The target is a cupin type-2 domain-containing protein from the Parcubacteria group. The binding site runs across its β-strands and takes in neighboring loops and one side of a helix.

Target sequence: MYQRGFYRTMDKDQIFAEIKKEGFSPMYFSVPAGFEYPTHSHETRKLLVFLDGTMTVKVGDETFHCGPRDRILIPGNIHHSAIVGNNGCNFFWSEKI

The binder is a 64-residue minibinder that meets this surface with helix 2, helix 3 and the loop between them.

Starting sequence: NRLEEIYREVRKLPPGKRRRVLRYVRFLLRQFRRAVELGESSDPERNFNEILDEAEAVVAYAKR

Structure prediction before any mutation:
């Protein structure tokens, strides 16, 4: 689910290409500090890959403090929410059944 | 269309939830529009459908 530094040797373009190779269709997000993602769930798996800043992600009862080059793959049908850290967060977002 | 239906469902929420959910739906659409304009959406049609899926899920949860 959560993998710290998964992309530690890659730049933004290399990460974008790698996500596509995995069968996802990434889209870039640039989000200001303190933004809150409401709790929800859906059937699709959600992939977040972090480029800059931080995000605290809650998945079920677990909490992950995500930062640059980290990867989190949130399973389908589990409640999740998030809050963006004090310096904002830039990341790739994609979903897949 | 799916977006019109999403807004219709948002309007049925209690006032506090309605404001928060509407703000989030508009945020998602703004992020999508910016990503497309800057060439940062790998597949705009698929990404738009994923944005709508996300919005629908948040609305469904808010009704609980």
């Amino acid at each position: 689910m959560y993998q710290r530094g998964f992309y530690r040797t890659m730049d933004k373009d290399q990460i974008f290409a790698e996500i596509k190779k995995e069968g996802f269709s990434p889209m870039y997000f640039s989000v200001p500090a303190g933004f809150e993602y409401p709790t929800h769930s859906h059937e699709t798996r959600k992939l977040l890959v972090f480029l800059d800043g931080t995000m605290t992600v809650k998945v079920g009862d677990e909490t992950f403090h995500c930062g640059p080059r980290d990867r989190i793959l949130i399973p389908g049908n589990i409640h999740h929410s998030a809050i963006v850290g004090n310096n904002g967060c830039n990341f790739f977002w994609s979903e897949k059944i | 269309n799916r977006l019109e239906e999403i807004y219709r469902e948002v309007r049925k929420l209690p006032p506090g939830k309605r404001r928060r959910v509407l703000r989030y739906v508009r945020f998602l659409l703004r992020q999508f529009r910016r990503a497309v304009e800057l060439g940062e959406s790998s597949d705009p049609e698929r990404n738009f459908n994923e944005i709508l899926d996300e919005a629908e899920a948040v609305v469904a949860y808010a009704k609980r």

Every structure and binding effect described here is a computed prediction rather than a measurement. Each variant is made from, and compared with, the parent sequence, meaning the best design so far.

Problem: What happens when binder helix 3 trades two glutamates for smaller residues, through E50G and E54S?

Solution: The pair is predicted to diminish binding. Binder G50 hardly reaches target W93 and E95, where the glutamate rested. Binder S54 meets target W93 but gives up hydrogen bonds to target H40 and H42 and a salt bridge to K46. Glycine may also loosen the helix. The starting design stays.

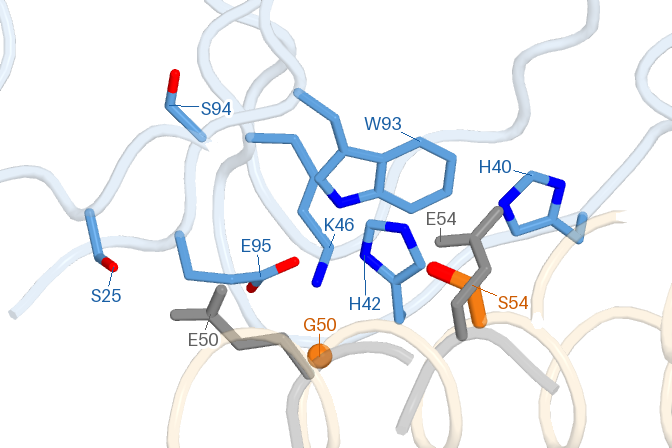
E54S and E50G near target H40, H42, K46 and W93, with old side chains gray, new ones orange and target residues blue. In every panel, a dashed line is a polar contact in that particular model; some don't hold up in repeat predictions, and the text doesn't count them.

Problem: How does the binder fare with Q31M in helix 2, S41R in the loop and R46L in helix 3?

Solution: Predicted binding diminishes sharply. Binder M31 still lies against target F29, but the hydrogen bond to the target's S30 backbone disappears. Binder L46 likewise forfeits hydrogen bonds to target S25 and E95. A new contact between binder R41 and target M27 apparently cannot compensate.

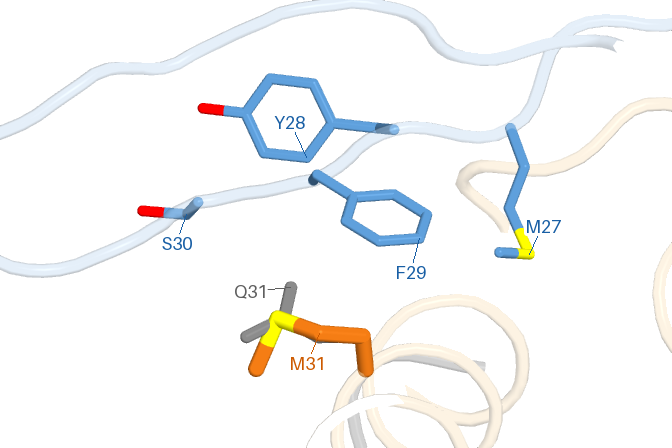
Q31M beside target M27, Y28, F29 and S30.

Problem: What do F27L and Q31E, both in helix 2, do?

Solution: They are predicted to boost binding, and this variant becomes the parent sequence. The smaller binder L27 keeps target V31 and F35 while releasing F29 and Y37, so an aromatic ring seems unnecessary here. Binder E31 preserves the hydrogen bond to the target's S30 backbone and now also presses against that residue. Either substitution could be responsible.

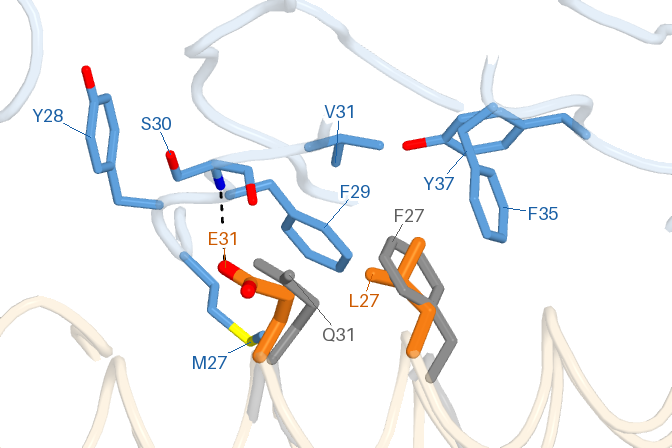
F27L and Q31E with target F29, S30, V31, F35 and Y37.

Problem: What comes of R23Y, Y24W and R34S in helix 2, plus E54F in helix 3?

Solution: This set is predicted to diminish binding greatly. The variant cannot be placed reliably on the target, so there are no new contacts to interpret. Three new aromatic side chains may crowd the interface, although that remains a guess.

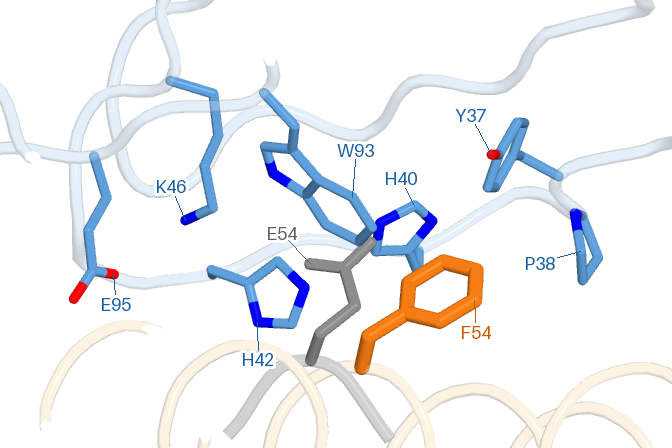
E54F with target Y37, H40, H42, K46 and W93.

Problem: How does S42A in the loop combine with I51V, E54V and Y61R in helix 3?

Solution: The combination boosts predicted binding and is carried forward. Binder V54 exchanges the glutamate's polar bonds for packing against target Y37 and W93, and removes a negative charge near target E95. Valine plausibly suits those aromatic rings. Binder R61 forms a salt bridge with target E36, while binder V51 adds target F29. Binder A42 keeps its backbone hydrogen bond to target P26 and also touches K20. The individual contributions cannot be separated.

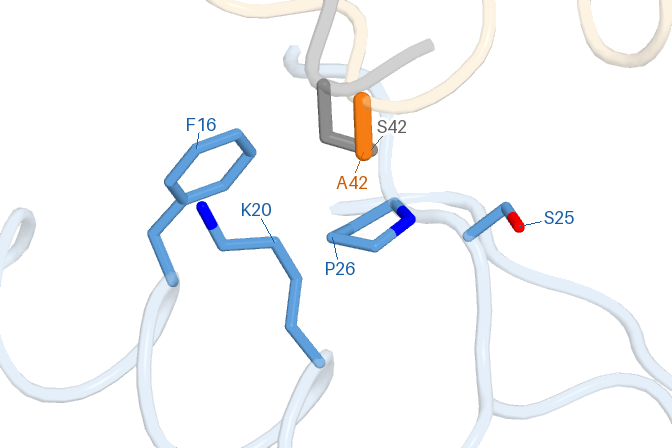
S42A among target F16, K20, S25 and P26.

Problem: What is the effect of F32Y in helix 2 with V54A in helix 3?

Solution: Binding is predicted to diminish steeply. With its added hydroxyl, binder residue 32 moves from target F29 to M27. Binder A54 retains target W93 but loses Y37, suggesting that alanine is too short to span both rings.

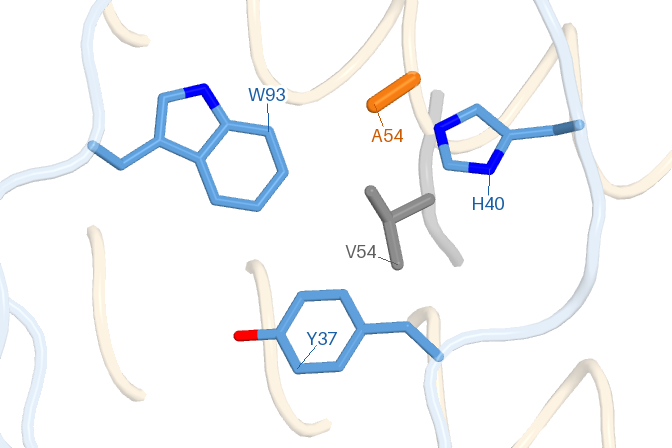
V54A near target Y37, H40 and W93.

Problem: Where do Y24A in helix 2, S41A in the loop and K63Q in helix 3 lead?

Solution: Together they are predicted to boost binding, giving a new parent sequence. Binder A24 keeps target F35 but loses the tyrosine's hydrogen bonds to the target backbone, while binder residues 41 and 63 make little or no contact either way. Elsewhere, binder L27 gains target V31 and binder A57 gains target P38. The helices may settle more snugly, but the contacts offer no clear explanation.

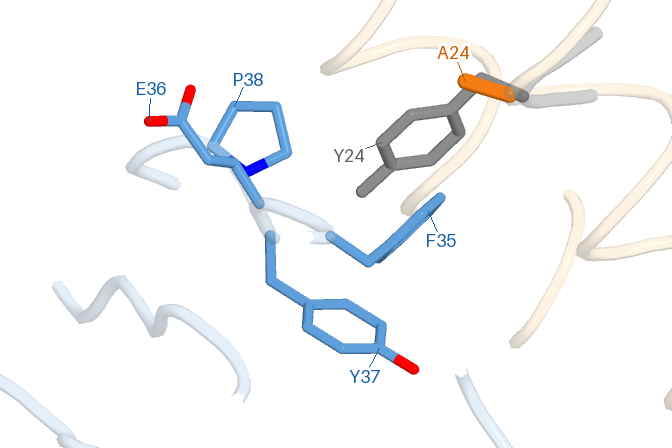
Y24A alongside target F35, E36, Y37 and P38.

Problem: What if helix 2 takes A24K and E31H while helix 3 takes E50K and A57M?

Solution: Modelled binding is greatly diminished. Binder K50 turns a like-charge pairing with target E95 into a salt bridge, which looks attractive. However, binder M57 loses target P38, and binder residues 31 and 32 both leave target F29. The lost packing may outweigh the new charge pair.

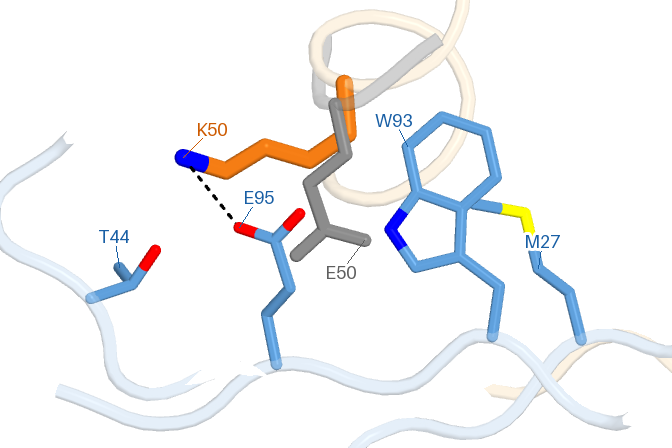
E50K near target M27, W93 and E95.

Problem: How does E50K fare alongside E31N and F32Q in helix 2 and A42T in the loop?

Solution: This variant is also predicted to diminish binding severely. The salt bridge to target E95 appears again, but polar binder Q32 shifts from target F29 to M27, and the bulkier binder T42 no longer packs against target F16 or P26. A poorer hydrophobic fit is a likely cause.

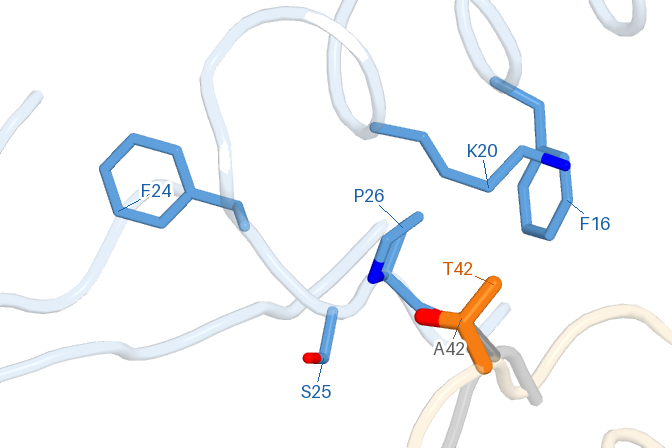
A42T with target F16, K20, S25 and P26.

Problem: What do the larger side chains of A24L, E40W and V54W do across both helices and the loop?

Solution: They diminish predicted binding. Binder L24 simply retains target F35. Both tryptophans touch more target residues than their predecessors, but binder W40 sacrifices the salt bridge to target K12, and binder E31 loses its hydrogen bond to target S30. Extra bulk seems to disturb the surrounding fit.

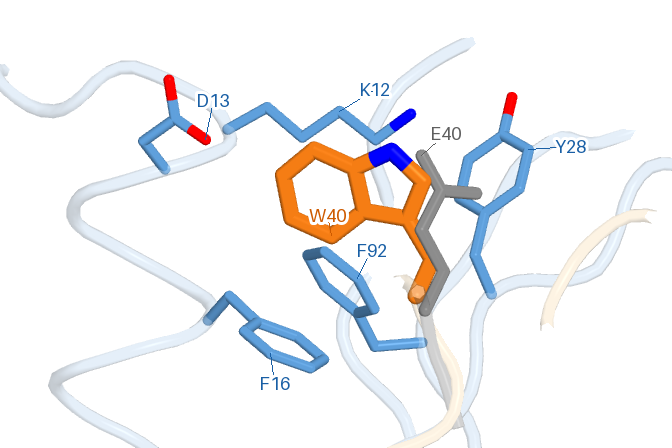
E40W among target K12, D13, F16, Y28 and F92.

Problem: What follows from A41G in the loop and V58Y in helix 3?

Solution: The two are predicted to diminish binding markedly. Binder Y58 keeps target P38 and adds a hydrogen bond to the target's E36 backbone, but the binder shifts, separating its L27 from target V31 and its F32 from target F29. Either the large ring or a more flexible loop could drive that movement.

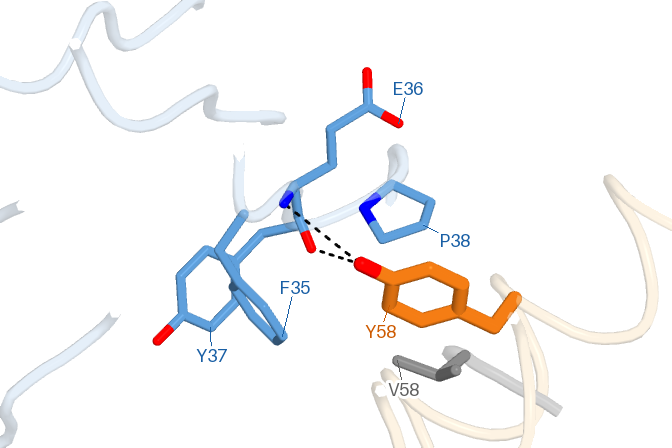
V58Y next to target F35, E36, Y37 and P38.

Problem: How does helix 3 respond to R46Q and R61K?

Solution: Predicted binding is essentially unchanged, and the parent sequence stays. Binder K61 preserves the salt bridge to target E36 and the contact with P38, suggesting that either positive side chain serves. Binder Q46 adds a hydrogen bond to the target's E95 backbone without evident benefit.

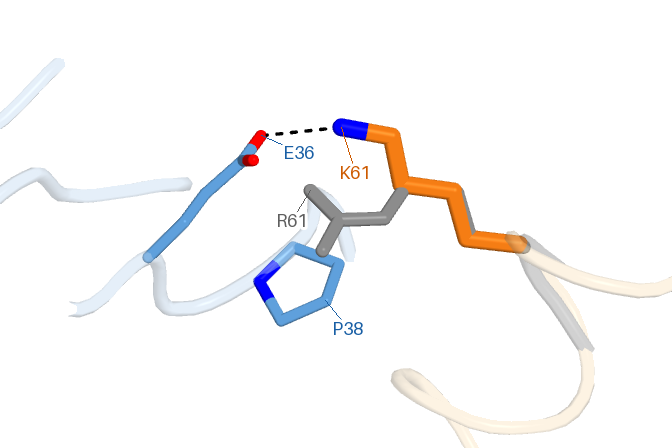
R61K beside target E36 and P38.

Problem: What about A57H and R61L in the same helix?

Solution: Here computed binding diminishes dramatically. Uncharged binder L61 cannot pair with target E36 and instead meets T39 and H79. Binder H57 leaves target P38 for target S41 while keeping H40. Helix 2 contacts rearrange too, so the disturbance appears to spread.

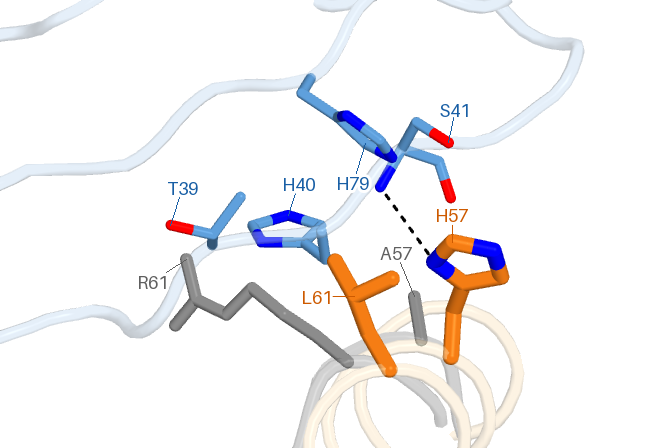
A57H and R61L near target T39, H40, S41 and H79, with the old binder laid onto the new pose.

Problem: What is the result of R34K in helix 2 with A42V in the loop?

Solution: These substitutions are predicted to diminish binding strongly. Binder residue 34 has little contact to lose. Binder V42, however, keeps only target S25, whereas alanine also nestled against F16, K20 and P26. The loop's backbone hydrogen bonds to target P26 and Y28 both vanish, as though a branched side chain pries it away.

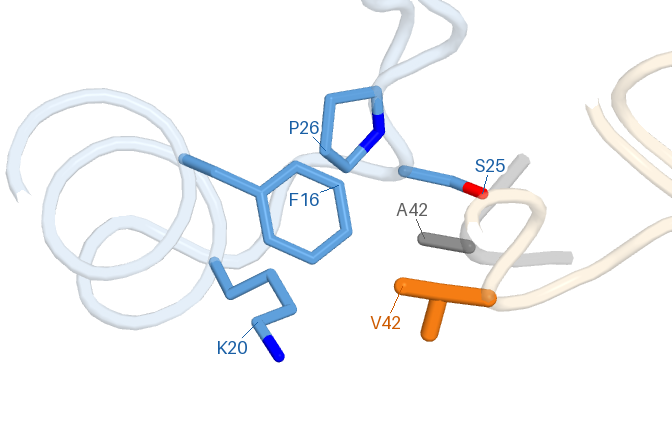
A42V among target F16, K20, S25 and P26.

Problem: How do E31R and R34A in helix 2 work with A41S in the loop and E50L in helix 3?

Solution: The prediction is for diminished binding. Binder R31 keeps the glutamate's contacts, binder residues 34 and 41 remain peripheral, and binder L50 adds target M27 and S94. These local changes do not explain the result. The cost may lie elsewhere, as binder A24, L27 and A42 lose target F35, V31 and F16, respectively.

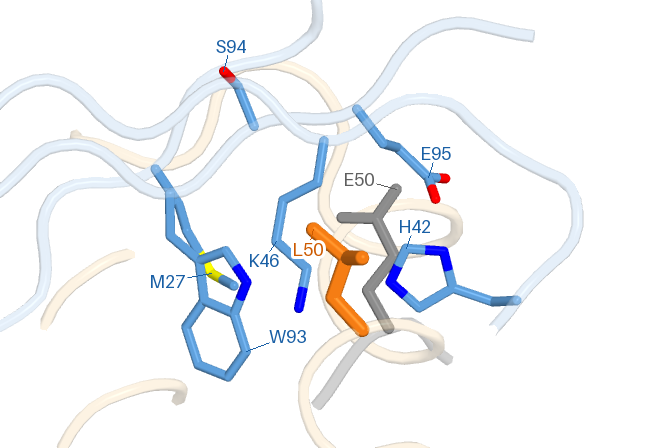
E50L with target M27, W93, S94 and E95.

Problem: What happens with E40Q in the loop and V51I and A57Q in helix 3?

Solution: The trio is predicted to diminish binding. Neutral binder Q40 keeps the backbone hydrogen bond to target Y28 but loses the salt bridge to K12. Binder Q57 gives up alanine's close fit against target P38 and H40. Since binder I51 touches the same residues as valine, the other two substitutions are likelier causes.

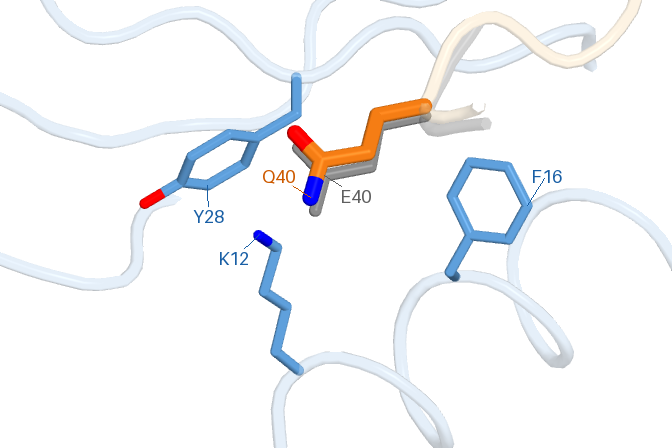
E40Q near target K12, F16 and Y28.

Problem: What does F32V in helix 2 do together with E40R and A41N in the loop?

Solution: Predicted binding diminishes drastically, and no trustworthy arrangement of the complex emerges. In the parent sequence, binder F32 rests on target F29 and binder E40 pairs with target K12. Valine may fall short of that ring and arginine may repel the lysine, but there are no contacts to confirm either idea.

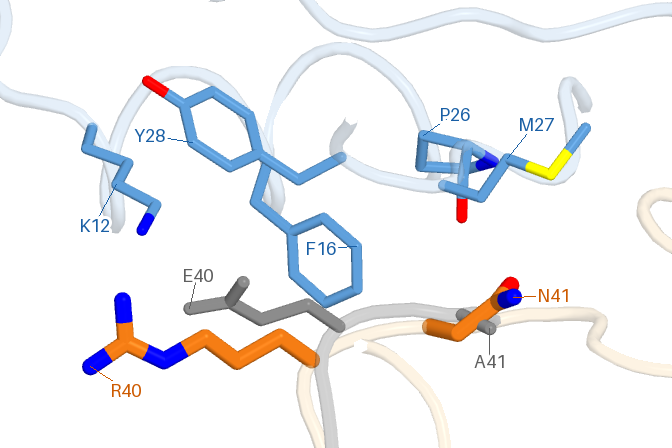
E40R and A41N near target K12, P26, M27 and Y28, with the variant laid onto the earlier design's pose.

The best design overall is the seventh variant, which carries Y24A, F27L, Q31E, S41A, S42A, I51V, E54V, Y61R and K63Q. Its interface is modelled with confidence, and it is predicted to bind far better than the starting design.

Final sequence: NRLEEIYREVRKLPPGKRRRVLRAVRLLLREFRRAVELGEAADPERNFNEVLDVAEAVVARAQR

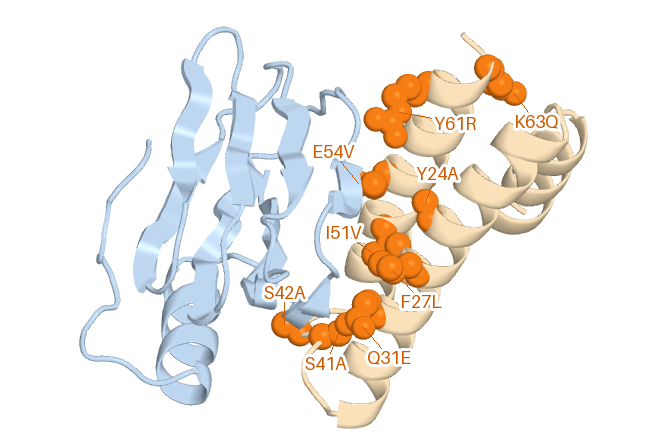
The final complex, with the target pale blue, the binder pale orange and side chains that differ from the start as orange spheres.

Because substitutions always come in groups, this target's preferences at single positions are inferences. In the binder loop, the predictions favor backbone hydrogen bonds to target P26 and Y28, supported by a small alanine at binder position 42 and a glutamate at 40 facing target K12.

On binder helix 2, they favor compact nonpolar A24, L27 and L28 around target F35, with binder F32 against target F29 and binder E31 hydrogen bonded to the target's S30 backbone. On helix 3, they favor valines at 51 and 54 against target W93, small binder A57 and V58 over target P38, and arginine or lysine at 61 for target E36.

The predictions argue against branching at binder position 42, aromatic bulk or very small side chains at 54, larger residues at 57 and 58, and replacing F32 or E40. Above all, they favor preserving the fit across all three binder segments over adding a salt bridge or a large ring that unsettles it.